# Nanobody variants against a Methanococcales DUF22 protein

The site on this target, a DUF22 domain-containing protein from Methanococcales, mixes nonpolar side chains with charged groups and exposed backbone across several strands and a loop. A binder has to cover the greasy parts while offering hydrogen bonds to the polar groups it takes out of water. Every structure and effect described here comes from a computer model of the interface, and none is measured.

Target sequence: MFKIVGRIKEIEEELKENKYPGKIKLEVLGKKECIIADEDAEFKAGEVKAIKIKKIELLPYTISIISAYAKHSIGTTLSIGEETPMPYGSKRIGEYAIFAAVKDGIVKKGDVIGNLLLLHGKE

Starting nanobody (VHH): QLQLVESGGGLVQAGGSLRLSCTASGSTFDMGWFRQGPGKEREFVAVINVYKGSTRYVDSVKGRFTISRDNAKNTLYLQMNSLKSEDTAVYYCAAKSIVNFNLMYWGKGTRVTVSS

Folding the sequences together gives this model.
Amino acid sequence: MFKIVGRIKEIEEELKENKYPGKIKLEVLGKKECIIADEDAEFKAGEVKAIKIKKIELLPYTISIISAYAKHSIGTTLSIGEETPMPYGSKRIGEYAIFAAVKDGIVKKGDVIGNLLLLHGKE
Amino acid sequence: QLQLVESGGGLVQAGGSLRLSCTASGSTFDMGWFRQGPGKEREFVAVINVYKGSTRYVDSVKGRFTISRDNAKNTLYLQMNSLKSEDTAVYYCAAKSIVNFNLMYWGKGTRVTVSS
Repeated sequence: MFKIVGRIKEIEEELKENKYPGKIKLEVLGKKECIIADEDAEFKAGEVKAIKIKKIELLPYTISIISAYAKHSIGTTLSIGEETPMPYGSKRIGEYAIFAAVKDGIVKKGDVIGNLLLLHGKE
Repeated sequence: QLQLVESGGGLVQAGGSLRLSCTASGSTFDMGWFRQGPGKEREFVAVINVYKGSTRYVDSVKGRFTISRDNAKNTLYLQMNSLKSEDTAVYYCAAKSIVNFNLMYWGKGTRVTVSS
């Protein structure tokens, strides 16, 4: 009989690297916007498709970044999209999310399916 | 390093037709057409949304212009029918990347002139 002792050591090594310090204080002028489903949608594991979201307005020269935090229980948002794609220097409106499911389930209207970090960029 | 190359522009009489083409040098997702008329700002014309599977047009071209894409050739088309003098512009192919919502990739443009 063998135990997964080597795996425990590997996990410890990964934790040591993630323990690498420390408190990084970062001040950034920006805001967080939740990506909120605006319809119910059923997903099968492995399915990637669009889902309507509550509109997110981006002012001209706004950089949006999908946050690694706050995923949905069945999957994650890969990106947001626009019905009318506009360039960086224009107002943009996020109107749908491209959602990837890792297991069968339902995204319900009102569910948070991701987060955007919105930063003011340079012209 | 996505590159977009348009072709198919030219001089055409009012009521005529042209077909614009745009070949992409890499993977694209949402693709569309914009145009810039003399003394005007660049305006949206049409888009194909990959994940919604839909097309969208500015009101002034609905029923006259048709956007389409040939995925095998990685080529975007704009069929322009019933052309009017107000359609005179430089037409730009544009694409959004799924990995970076912030960037619009542009072609160099192709000129369309509609004479009366």

Numbering is sequential along each chain and follows no antibody scheme. Target residues are marked as such, and all others belong to the binder.

In the starting design, F34, F44, V47, M104 and W106 lie against the target loop from T84 to P87. K96 and K52 form salt bridges with target E82 and E83 respectively, while Y51, F101 and N102 reach the strands. Each mutant is made from the incumbent, the best design so far, and is compared with it.

1. Under N102→M, predicted binding to the target is worse. N102 hydrogen-bonds to target S64, at both side chain and backbone, and to target R92, whereas the methionine cannot be placed reliably. Its side chain lacks the amide that makes those bonds, which probably explains the loss. N102 stays.

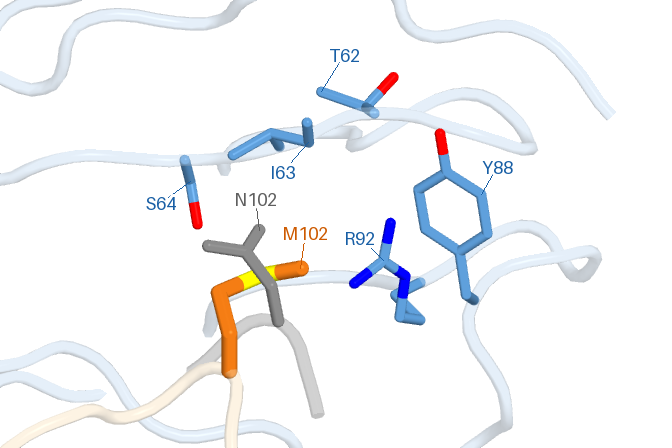
N102→M beside target I63, S64 and R92, with the old side chain gray, the new one orange and target residues blue. Throughout, dashed lines are the polar contacts of just the one model drawn; the text counts only contacts that most of the models share.

2. For this binder, K96→H is predicted to hinder binding. K96 pairs with target E82, lies against target P85 and hydrogen-bonds to the backbone of target M86. The histidine's position is uncertain, but a shorter, mostly neutral side chain is unlikely to keep the salt bridge. Lysine is retained, despite the like charge of target R92 nearby.

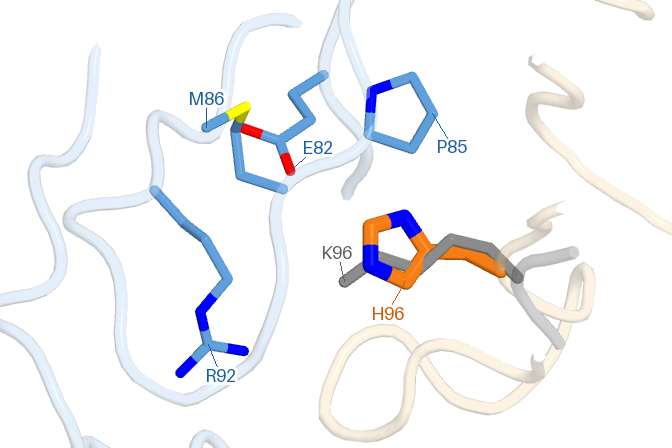
K96→H with target E82, P85, M86 and R92.

3. Upon N49→M, the complex is expected to form less readily. N49 donates a hydrogen bond to the backbone of target E82, which a methionine side chain cannot do. That is a plausible cause, although the model offers no dependable geometry for the mutant. The change is dropped.

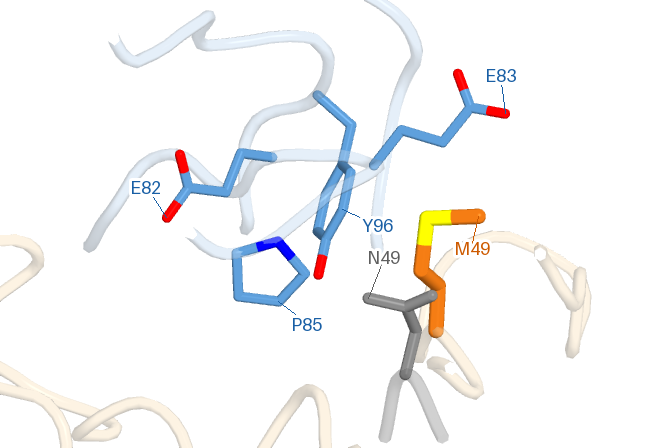
N49→M with target E82, E83, P85 and Y96.

4. For the mutant combining R56→Y, L103→F and M104→Y, the computed result is a loss relative to the incumbent, which stays. R56 touches target E83 and hydrogen-bonds to target T84, M104 covers target P85 through P87, and L103 has no lasting contact. None of the new rings is placed with confidence, and this mutant alone cannot apportion the blame.

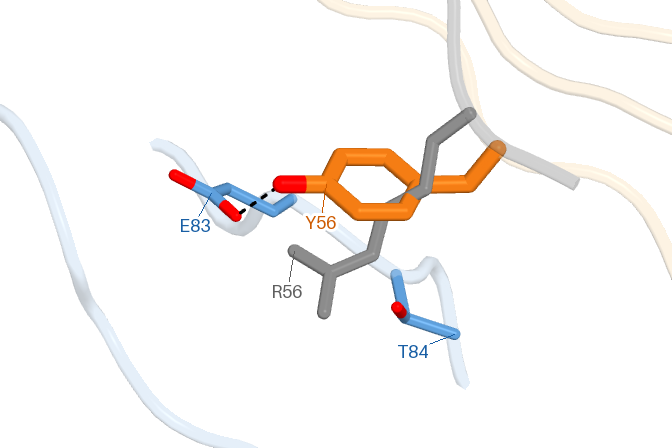
R56→Y with target E83 and T84.

5. Under I98→T, interaction with the target is predicted to be favored. The binder's isoleucine only grazes target L78, S79 and I98. Threonine settles against target I98, and its backbone hydrogen-bonds to target S79, so the smaller side chain may let the main chain approach the strand. T98 is carried forward.

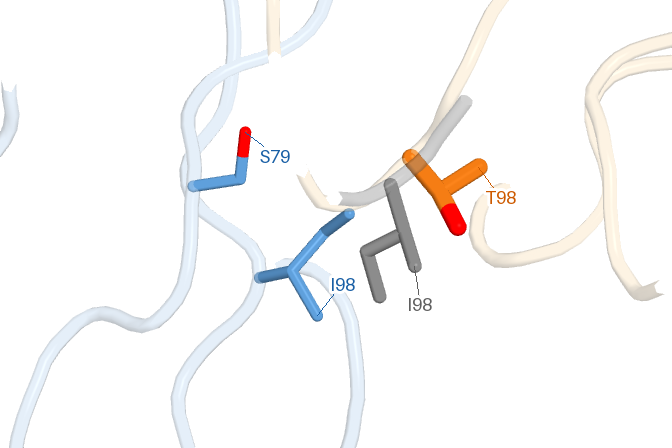
Binder I98→T with target S79 and I98.

6. Under F29→Q, modelled binding is worse. Neither phenylalanine nor glutamine keeps a consistent contact with the target in this design, so the contacts do not explain the result. The incumbent keeps F29.

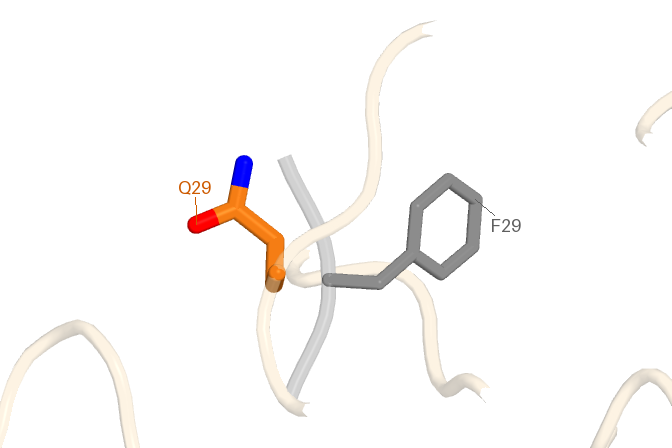
F29→Q, with no target residue near enough to be drawn.

7. For this binder, N49→H, V99→L and F101→S together help predicted binding. H49 keeps the hydrogen bond to the backbone of target E82 and adds one to that of target E83. L99 loses valine's faint contact with target L78 and S79. S101 only brushes target I80, E82 and R92, giving up phenylalanine's broad packing, while N102 picks up a hydrogen bond to target R92. The added polar contacts may outweigh the lost packing, but no single change can be credited. All three are carried forward.

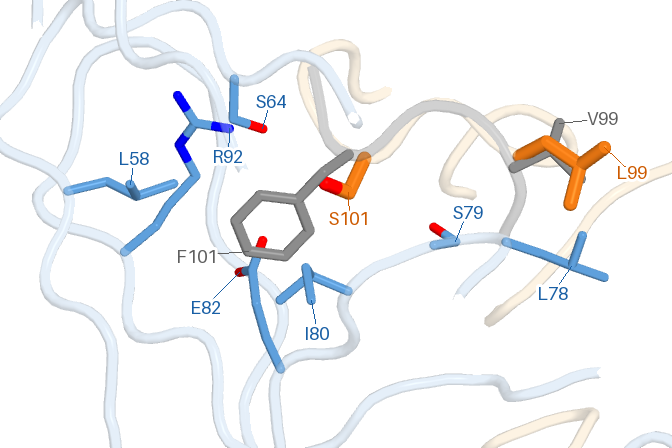
F101→S and V99→L with target L58, L78, S79, I80, E82 and R92.

8. Upon F29→Q in this new incumbent, the complex is predicted to form more readily. F29 now rests against target I98. Glutamine preserves that contact and adds hydrogen bonds to target S79 and the backbone of target I80. Elsewhere, D30 meets target P85, H49 meets target Y96, and S101 bonds to the backbone of target I80. The contrast with mutant 6 suggests that the amide pays only once it has partners within reach. Q29 is kept.

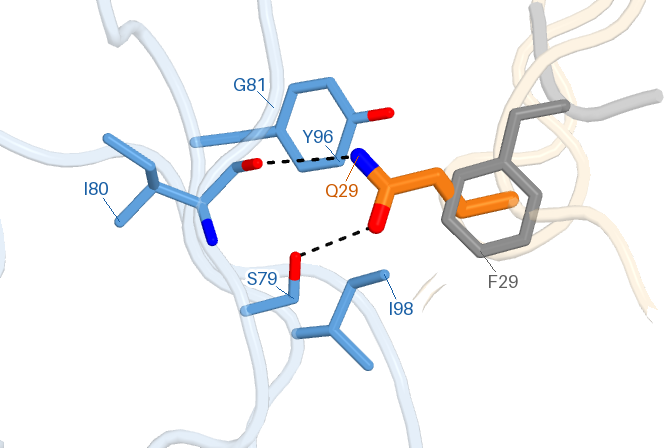
F29→Q with target S79, I80 and I98.

9. For V47→L, the computed result is a large loss in binding relative to the incumbent. Leucine still touches target P85, as valine does, but F34, F44 and W106 lose their respective contacts with target M86, T84 and P87. The longer side chain seems to prop the loop away from the surrounding aromatic residues. V47 stays.

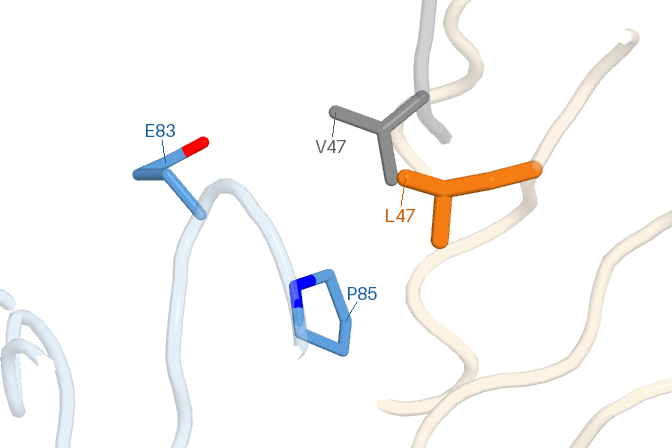
V47→L with target E83 and P85.

10. Under K52→Y, N102→I and L103→H, interaction is predicted to be strongly disfavored. In the incumbent, K52 lies against target A50 and Y96, N102 bonds to target S64 and R92, and L103 has no regular partner. The mutant's arrangement is too uncertain to read. Losing the polar group at 102 would fit mutant 1, but the effects are not separated here, and all three changes are dropped.

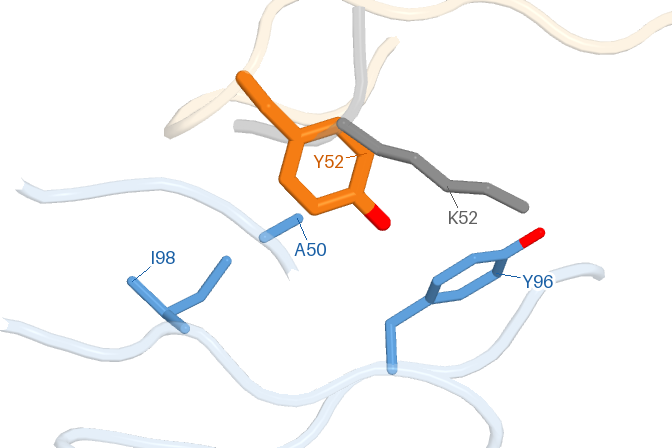
K52→Y with target A50, Y96 and I98.

11. Under R56→K, predicted binding is essentially unaffected. Lysine reproduces arginine's contact with target E83 and its hydrogen bond to target T84, so the guanidinium group appears dispensable. With nothing gained, the incumbent keeps R56.

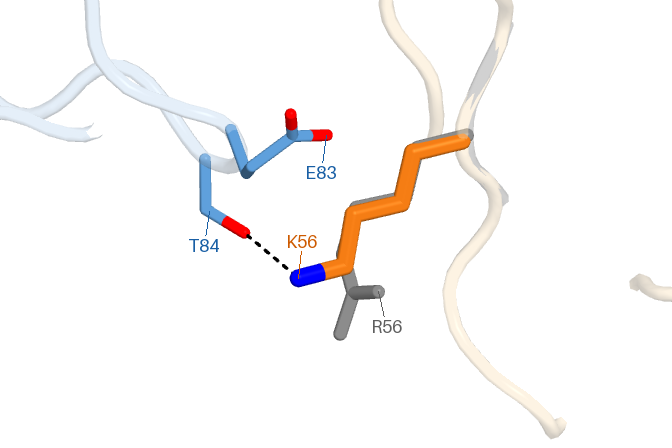
R56→K with target E83 and T84.

12. For this binder, R56→N is about binding-neutral in the model. Asparagine still bonds to target T84, and it trades packing against target E83 for a hydrogen bond to that residue's backbone. Taken with the lysine mutant, this suggests that hydrogen bonding matters more here than length or positive charge. R56 stays.

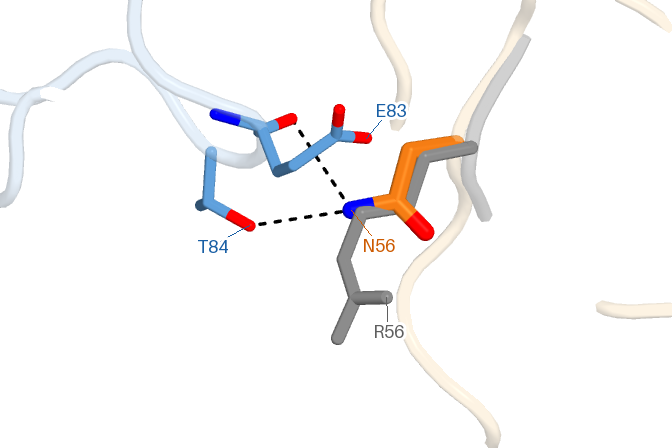
R56→N with target E83 and T84.

13. Upon S101→Q, the complex is expected to form about as readily. Serine bonds to target S79 and the backbone of target I80. Glutamine instead bonds to target S64 and leans on target I80, while T98 gains contact with target S79. One set of interactions seems to offset the other, and S101 is retained.

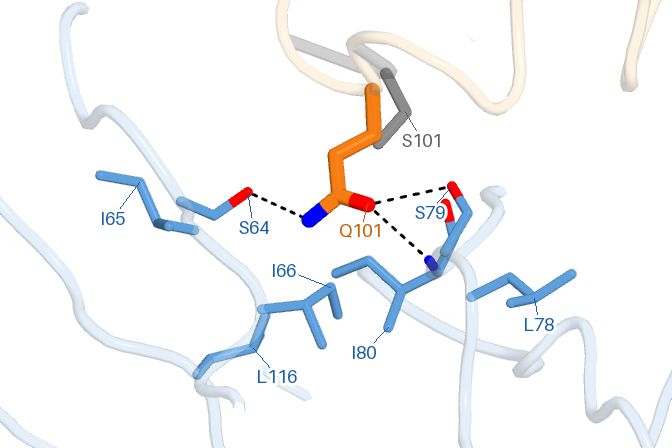
S101→Q with target S64, S79 and I80.

14. For L103→H, computed binding is roughly at parity with the incumbent. Neither side chain engages the target consistently, which may explain the tolerance. Elsewhere, L99 meets target L78 and the S101 backbone bonds to target R92, while H49 loses its bond to the backbone of target E82. The change is not adopted.

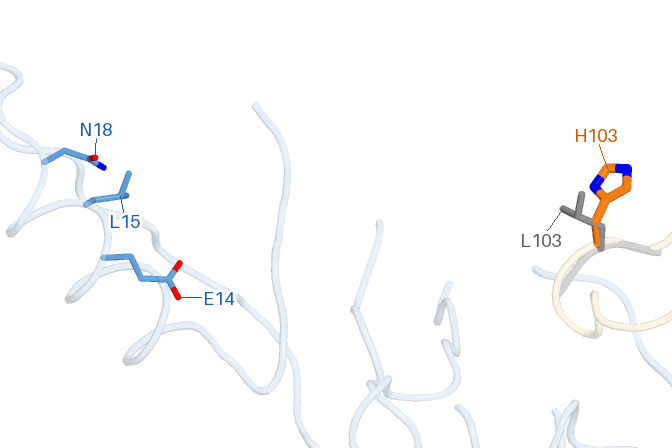
L103→H with target E14, L15 and N18.

15. Under V47→K, H49→Y and L103→Y, interaction is expected to be heavily disfavored. V47 sits against target P85, and H49 bonds to the backbone of target E82 and E83, while L103 holds no stable contact. The model gives no trustworthy placement for their replacements. A long, charged residue is suspect where even leucine does badly, but either tyrosine could also contribute. The incumbent stands.

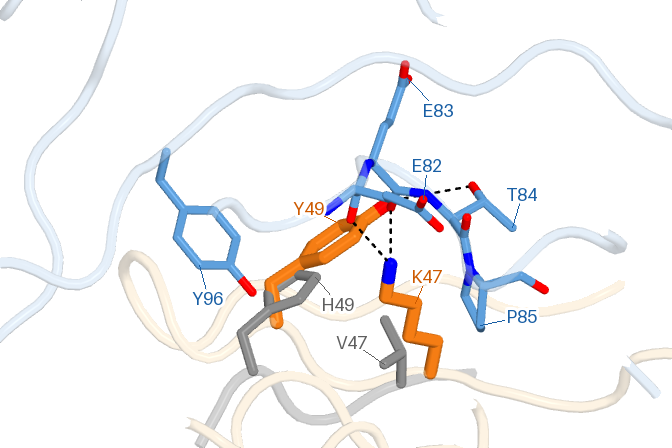
H49→Y and V47→K with target E82, E83, P85 and Y96.

16. Under Y51→I, predicted binding is worse. Tyrosine spans target V48 and I98, and its backbone bonds to that of target A50. Isoleucine keeps only the contact with target I98. Q29 also parts from that residue, and S101 loses its bond to the backbone of target I80. The broad ring may help to seat this side of the interface, and it stays.

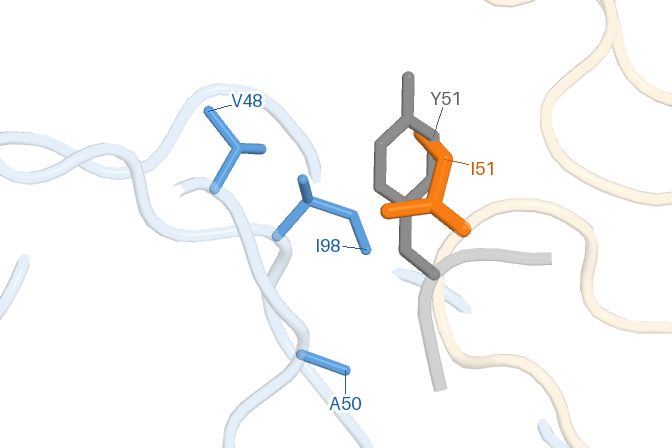
Y51→I with target V48, A50 and I98.

17. For this binder, M104→Y is predicted to hinder binding severely. Flexible methionine lies along target P85, M86 and P87. The tyrosine has no reliable modelled position, but a rigid, bulky ring probably cannot follow the same contour. This change may also have contributed to the loss in mutant 4. M104 is retained.

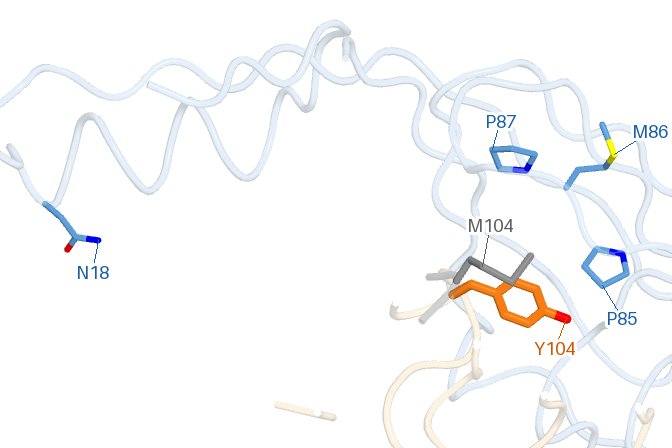
M104→Y with target N18, P85, M86 and P87.

18. Upon N102→S, the modelled complex forms about as readily. Serine loses the contact with target I63 but still bonds to the side chain and backbone of target S64, and it reaches target R92 through its own backbone. A small hydroxyl can apparently stand in for the amide, as methionine cannot in mutant 1. The incumbent keeps N102.

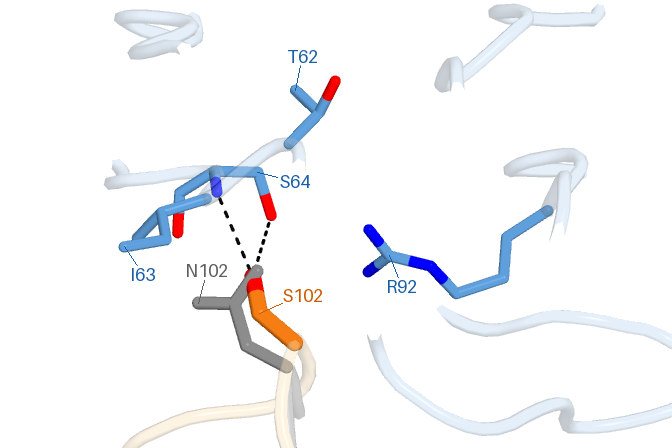
N102→S with target I63, S64 and R92.

The best design overall is mutant 8, which carries F29→Q, N49→H, I98→T, V99→L and F101→S. Its predicted binding is far better than that of the start, and its interface is modelled with confidence.

Final sequence: QLQLVESGGGLVQAGGSLRLSCTASGSTQDMGWFRQGPGKEREFVAVIHVYKGSTRYVDSVKGRFTISRDNAKNTLYLQMNSLKSEDTAVYYCAAKSTLNSNLMYWGKGTRVTVSS

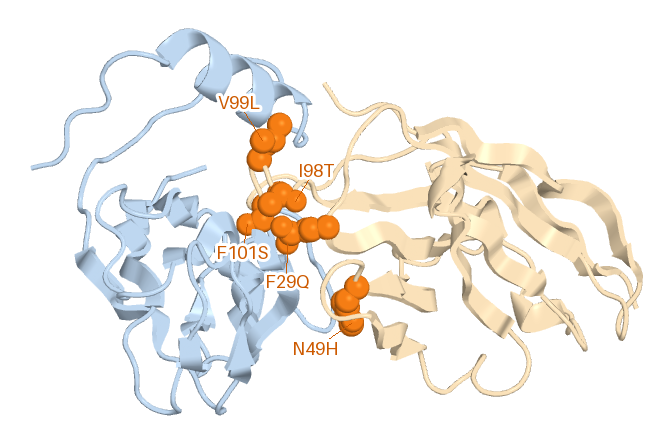
The whole final complex, with the target pale blue, the binder pale orange and side chains that differ from the start as orange spheres.

Along the target loop from T84 to P87, the predictions favor a closely fitted nonpolar surface: small V47 and flexible M104, accompanied by the aromatic F34, F44 and W106. At the loop's acidic end they favor K96 for its salt bridge with target E82, and a side chain at 49, such as histidine, that can bond to the target backbone. Position 56 accepts arginine, lysine or asparagine, each of which bonds to target T84.

On the strands, the predictions favor aromatic Y51 over target V48 and I98, threonine over isoleucine at binder position 98, and asparagine or serine at 102 to pair with target S64. Serine and glutamine serve about equally at 101. Glutamine at 29 helps only in the design where it can reach target S79 and I80.

The changes the predictions disfavor are extra bulk at 47 or 104, methionine in place of the polar residues at 49 or 102, histidine in place of K96, and isoleucine in place of the ring at 51.